# Nanobody design against a RelE/ParE family toxin

The target is a type II toxin-antitoxin system RelE/ParE family toxin from Myxococcota.

Target sequence: MKRTLRVLPDAEAELQSAAMWYEEKRRGLGIEFVAVVDRAFQSVLENPEACPVWRPDRPYRKRLLKRFPYVVFFSVDAATVEIVAVAHAKRRPGYWLDRRR

Starting nanobody, numbered sequentially: EVQLVESGGGLVQPGGSLRLSCAASGRLFILFYMGWFRQAPGKGRELVASIGAGDRGTYYPDSVEGRFTISRDNAKRMVYLQMNSLRAEDTAVYYCAATLFILNEDNTDYWGQGTQVTVSS

Folding the sequences together gives this model.
């Protein structure tokens, strides 16, 4: 069974901003960041339930990125993995909760 | 990791039209500026169209403005170049290109293998 991946617009914007920020710091670093994110998305698609639940009373799971201080937050149903945030570790937990509305 | 595969090249008469396609692999395609370069025999690669990430602006040099149109279908991970009113000068290998930054030959991160366009009677 395969699910589609959907990246919410605000999460897409977070990805774009982070990738550009890293690329400005060092040529190629943004590409490395995107590669790490891509591998994380693949891992989530393959086995979303292996990812820890973010909070017991919320339908979101989290995936920490390797090498970069970012966390991917997503929800999953039978058809779709939906990426709701690509959050820097210093951001307030749950700041993204209103995005699905 | 983005992989780019072009198609749609061929032989066409002057004044004719062709539509080039670029299939992009990789789920993060939507983060990239996309574009088309061409390389005529004995010349360097030159940008002929670019389109920004998402619903962004397009750019064309004067040599193709009004004749070429770039578009993208993010759901299908496709980039297209519609080429109208083709001239012999448009004969070249056309390459699909992608980057996280502004497209130019020095900053392009991914290239396709190229597709030949020949405008000749």
């Amino acid at each position: 069974m395969k699910r589609t991946l959907r990246v919410l617009p605000d999460a897409e914007a977070e990805l774009q901003s982070a990738a550009m920020w890293y690329e400005e710091k060092r040529r190629g670093l943004g590409i490395e960041f995107v590669a790490v994110v891509d591998r994380a998305f693949q891992s989530v698609l393959e086995n979303p339930e292996a990812c820890p639940v973010w909070r017991p009373d919320r339908p979101y799971r989290k995936r920490l990125l390797k090498r970069f201080p970012y966390v991917v937050f997503f929800s999953v149903d039978a058809a779709t993995v939906e990426i709701v945030a690509v959050a820097h570790a210093k951001r307030r937990p749950g700041y993204w909760l209103d995005r699905r509305r | 990791e983005v992989q780019l595969v072009e198609s749609g090249g061929g032989l066409v008469q002057p004044g004719g039209s062709l539509r080039l396609s670029c299939a992009a692999s990789g789920r993060l395609f939507i983060l990239f500026y996309m574009g088309w370069f061409r390389q005529a025999p004995g010349k360097g690669r030159e940008l002929v169209a670019s389109i920004g990430a998402g619903d962004r602006g397009t750019y064309y040099p004067d040599s193709v403005e009004g004749r070429f149109t770039i578009s993208r279908d993010n759901a299908k991970r496709m980039v297209y170049l519609q080429m109208n009113s083709l001239r012999a000068e448009d004969t070249a290998v056309y390459y699909c290109a992608a980057t996280l930054f502004i497209l130019n030959e020095d900053n392009t991160d991914y290239w396709g293998q190229g597709t030949q366009v020949t405008v000749s009677s």

All structures and binding effects described here are computed predictions, and none is an experimental measurement.

## CDR1 and the target's helical face

Trial 1 makes L28F in CDR1, and the modelled interaction gets weaker. In the template, the best design so far and the base for each edit, L28 lies against target V34, V37, D38 and F41. The variant cannot be placed reliably, perhaps because a rigid ring suits this largely hydrophobic patch less well than leucine.

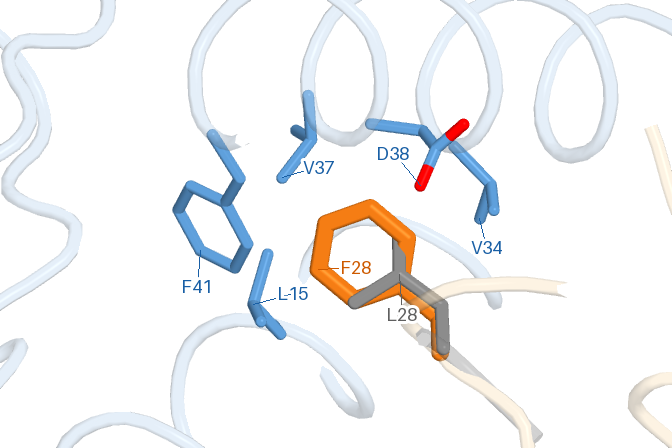
L28F, overlaid on the template's pose beside target L15, V34, V37, D38 and F41, with the old side chain gray, the new one orange and target residues blue. Only one of the repeated predictions is pictured each time, with dashes for its possible hydrogen bonds; the text follows the consensus of the predictions, so the two can differ.

In trial 2, binder R27Y leaves the modelled interaction about the same. Arginine contacts target D38, F41 and Q42, with a salt bridge to D38 and a hydrogen bond to Q42. Tyrosine gives up those two bonds but extends its packing to target L5 and L45, which may compensate. The template keeps arginine.

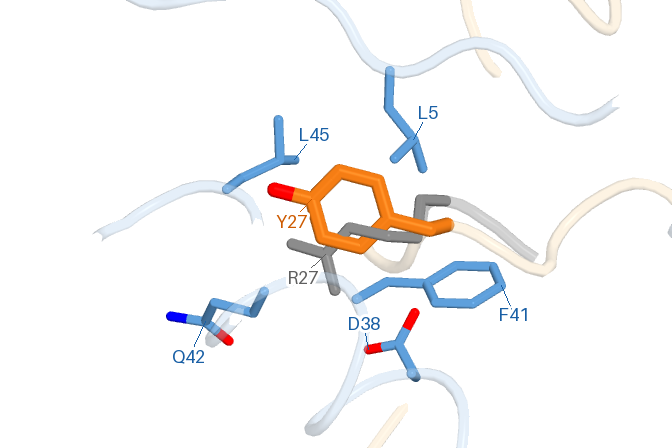
R27Y with target L5, D38, F41, Q42 and L45.

Trial 3, L31D, weakens the modelled interaction. Binder L31 rests on target L15, Q16 and V34, whereas the aspartate variant finds no dependable pose. A charge is probably costly against these mostly nonpolar neighbours.

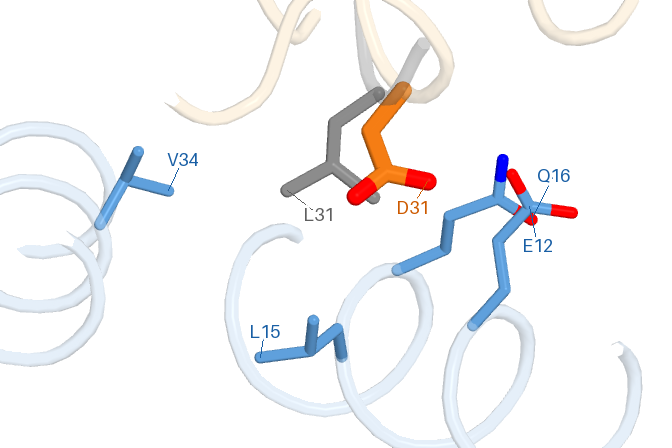
L31D, overlaid on the template's pose near target E12, L15, Q16 and V34.

With L31T in trial 4, the modelled interaction is also weaker, and the placement is again uncertain. Threonine is uncharged but shorter and more polar than leucine, which suggests that the site needs hydrophobic bulk.

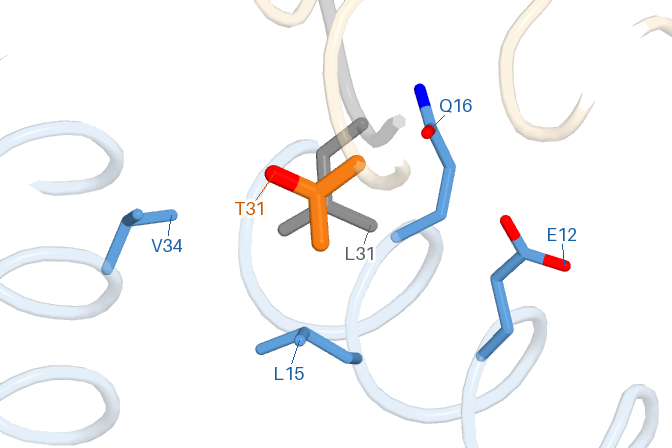
L31T near target E12, L15, Q16 and V34.

## CDR1, CDR3 and the surrounding positions

Trial 5 combines L31I+F101L, and the modelled interaction gets stronger. Binder I31 retains leucine's contacts and adds a backbone hydrogen bond to target Q16. In CDR3, L101 touches target E23 as well as E24, and binder L28 now reaches target L15. Both substitutions preserve hydrophobicity while changing shape, but neither can be credited alone. Both enter the template.

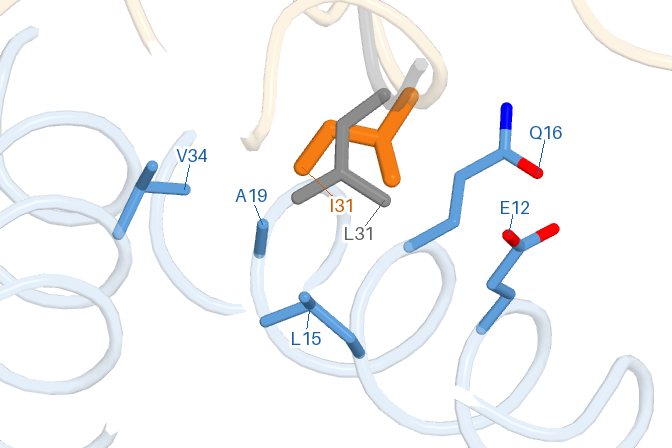
L31I with target E12, L15, Q16, A19 and V34.

Y33S+D109F, in trial 6, gives a weaker modelled interaction. In the template, binder Y33 grazes target Q16 and M20, while D109 sits against target I31, close to the like charge of E23. The variant binds in a different predicted pose, where neither new residue holds a steady contact. The effects of the two edits cannot be separated.

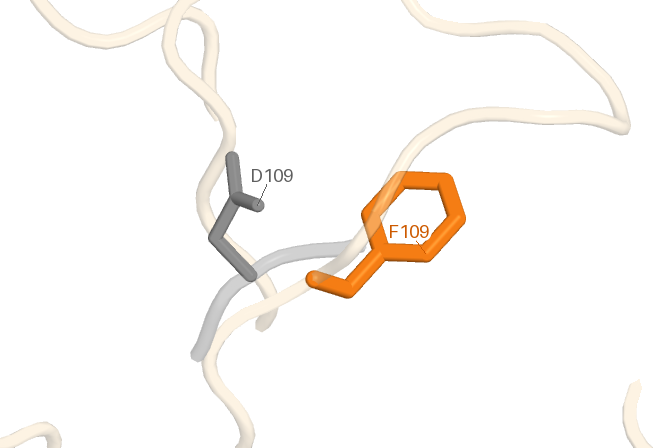
D109F, with the earlier binder overlaid on the new pose and no target residue close enough to draw.

Trial 7 introduces G57S in CDR2 and strengthens the modelled interaction. Neither glycine nor serine makes a lasting target contact, and the backbone hydrogen bond from binder I31 to target Q16 disappears, so the contacts do not explain the gain. S57 is carried forward.

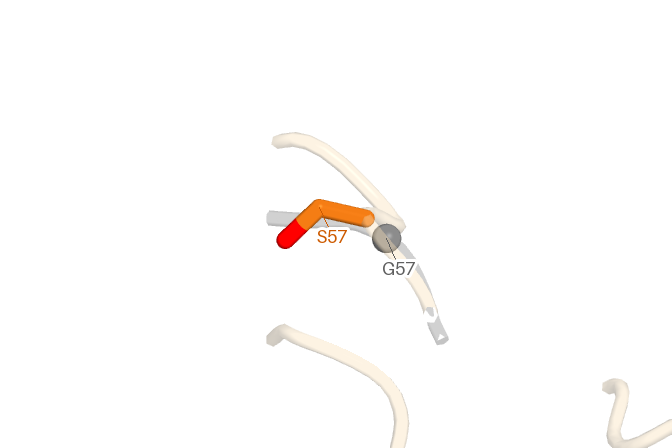
G57S, with no target residue close enough to draw.

After F32Y in trial 8, the modelled interaction is much weaker. Binder F32 packs against target I31, but tyrosine only brushes that residue and V34. The added hydroxyl may be hard to accommodate on this nonpolar surface, pushing the ring out of close contact.

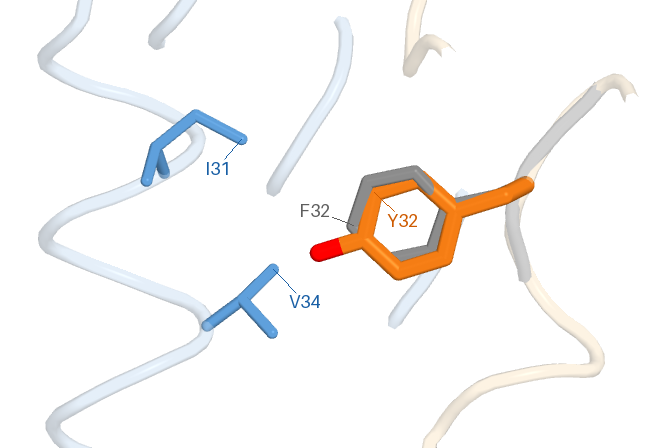
F32Y beside target I31 and V34.

Trial 9 tests Y33R, and the modelled interaction weakens sharply. Arginine loses tyrosine's light contact with target Q16 and M20, and binder L100 loses target V34. Such a large effect from a marginal contact suggests that Y33 may support the neighbouring loops.

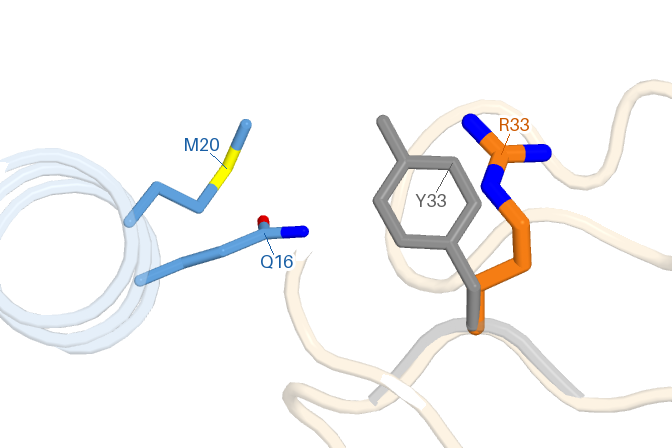
Y33R near target Q16 and M20.

## CDR3 and CDR1 along the target's helices and loop

L100F+T108Q, in trial 10, makes the modelled interaction much weaker. Binder L100 normally nestles among target A19, E23, G30, I31 and V34, while T108 just skims target R27. No reliable pose emerges. The extensive packing of L100 makes it the likelier cause, though this pair alone cannot show that.

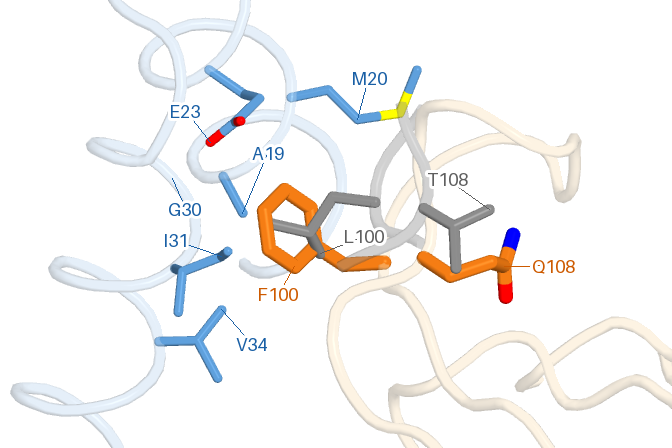
L100F+T108Q, with target A19, M20, E23, G30, I31 and V34.

Trial 11 makes N107D, and the modelled interaction gets stronger. Both side chains only lightly touch R27 in a target loop. Attraction between the new negative charge and that arginine is a plausible reason, although no salt bridge appears in this model. D107 joins the template.

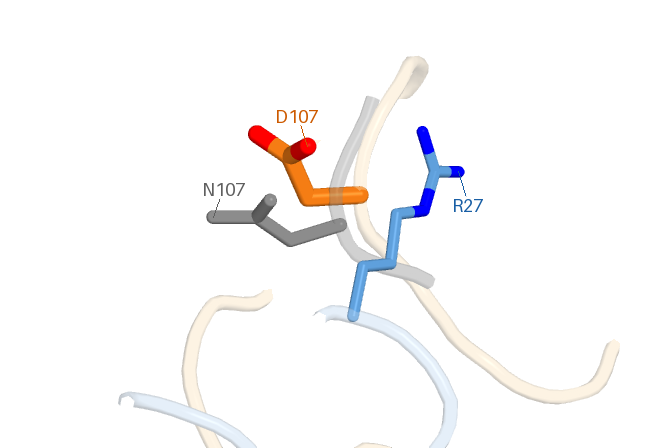
N107D beside target R27.

Trial 12 applies L28F to the updated template, again weakening the modelled interaction. This time there is a pose, with phenylalanine contacting the same target residues as leucine: L15, V34, V37, D38 and F41. Around it, binder R27 exchanges packing on target Q42 for L5, binder I31 loses target L15, and binder L100 loses target V34. The ring seems to fit at its neighbours' expense, and a new salt bridge from binder D107 to target R27 does not rescue it.

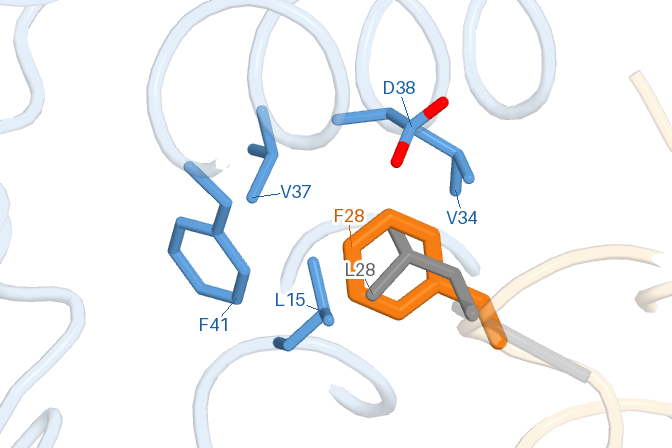
L28F with target L15, V34, V37, D38 and F41.

## CDR3 around target E23

In trial 13, L100H+Y110L leaves the modelled interaction far weaker. The pair puts a polar ring in leucine's snug site and removes the tyrosine that lies against target I31. Either could be responsible, and the variant has no trustworthy pose to distinguish them.

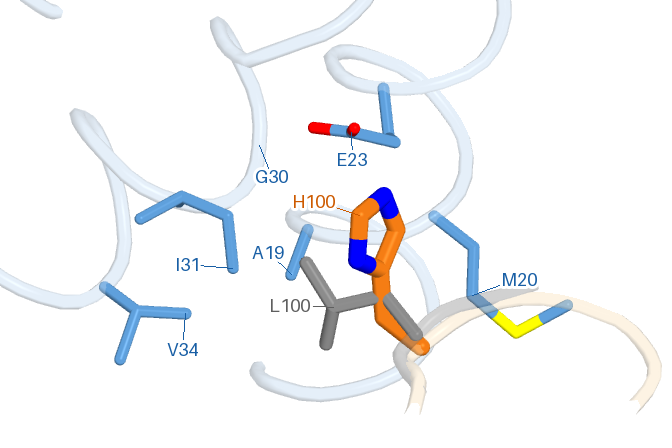
L100H, overlaid on the template's pose among target A19, M20, E23, G30, I31 and V34.

The modelled interaction gets weaker with L101S in trial 14. Binder L101 covers target M20, E23 and E24, whereas serine keeps no steady contact, and binder L100 also loses target V34. The salt bridge from D107 to target R27 appears here too. Despite the acidic neighbours, position 101 seems to need a sizeable nonpolar side chain, able to lie along methionine and the glutamates' carbon stems.

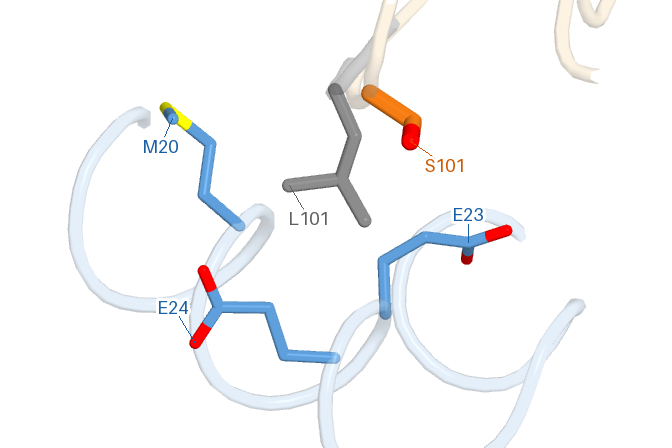
L101S near target M20, E23 and E24.

Trial 15 tests L100F alone, and the modelled interaction is much weaker. Leucine's packing gives way to an uncertain placement, so this edit suffices for a loss like that of trial 10. The hollow beside the target's small A19 and G30 probably cannot accommodate a ring.

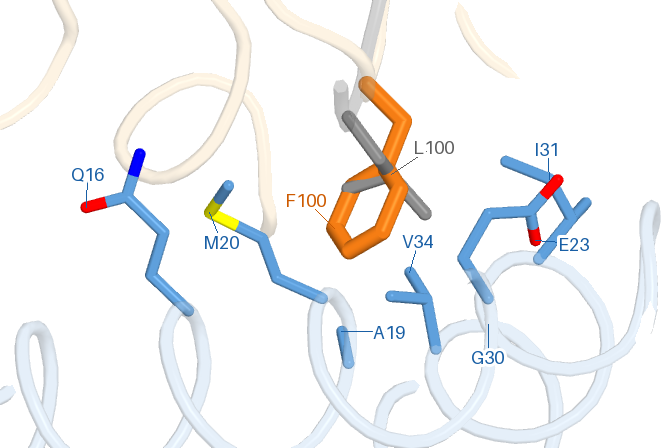
L100F with target Q16, A19, M20, E23, G30, I31 and V34.

Trial 16, D109N, strengthens the modelled interaction. Aspartate places a negative charge near target E23. Asparagine, similar in size but neutral, hydrogen-bonds to E23 and keeps the contact with target I31. The gain likely comes from replacing repulsion with a favorable polar contact, and N109 is kept.

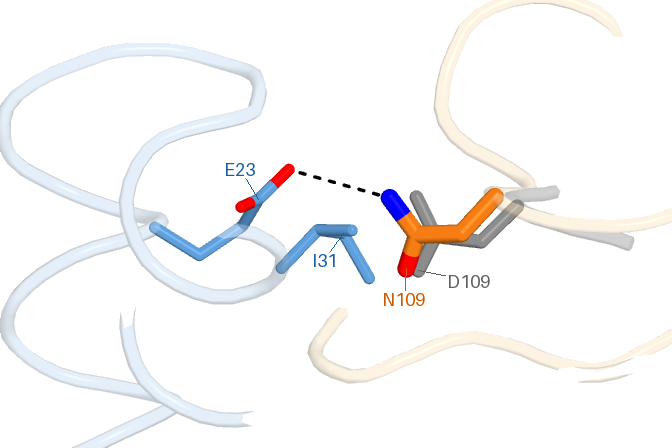
D109N with target E23 and I31.

## The assembled interface

The best design overall carries L31I+G57S+N107D+F101L+D109N. Its modelled interaction is much stronger than that of the starting nanobody, and its interface is predicted with confidence. In this model, binder D107 forms a salt bridge with target R27, and binder D106 makes a backbone hydrogen bond with the same residue.

Final sequence: EVQLVESGGGLVQPGGSLRLSCAASGRLFIIFYMGWFRQAPGKGRELVASIGAGDRSTYYPDSVEGRFTISRDNAKRMVYLQMNSLRAEDTAVYYCAATLLILNEDDTNYWGQGTQVTVSS

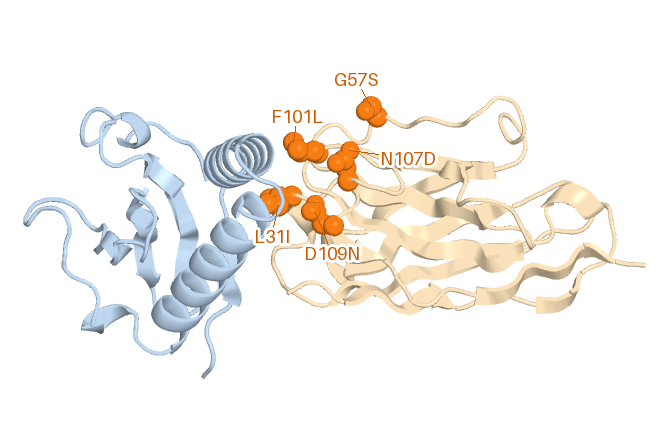
The whole final complex, with the target pale blue, the binder pale orange and side chains that differ from the start as orange spheres.

## What the target wants from a binder

The predictions favor closely fitted hydrophobic side chains along the target's helices. Binder L28 covers the patch around target V34, V37 and F41, and binder L100 fills the site by target A19, G30 and I31. Binder position 31 suits isoleucine or leucine against target L15 and Q16, while position 32 prefers phenylalanine against target I31. Position 101 needs nonpolar bulk near target M20, E23 and E24, with leucine favored in combination with isoleucine at 31.

Around this core, the models reward matched polar groups: an acid at binder position 107 facing target R27, and a neutral hydrogen-bond donor at 109 facing target E23. Binder position 27 does about equally well with arginine's polar bonds or tyrosine's broader packing. Y33 and S57 are worth retaining in the binder, although they make little or no direct contact.

The predictions argue against phenylalanine at binder positions 28 and 100, small polar or acidic residues at 31, tyrosine at 32, arginine at 33, serine at 101, and a negative charge beside target E23.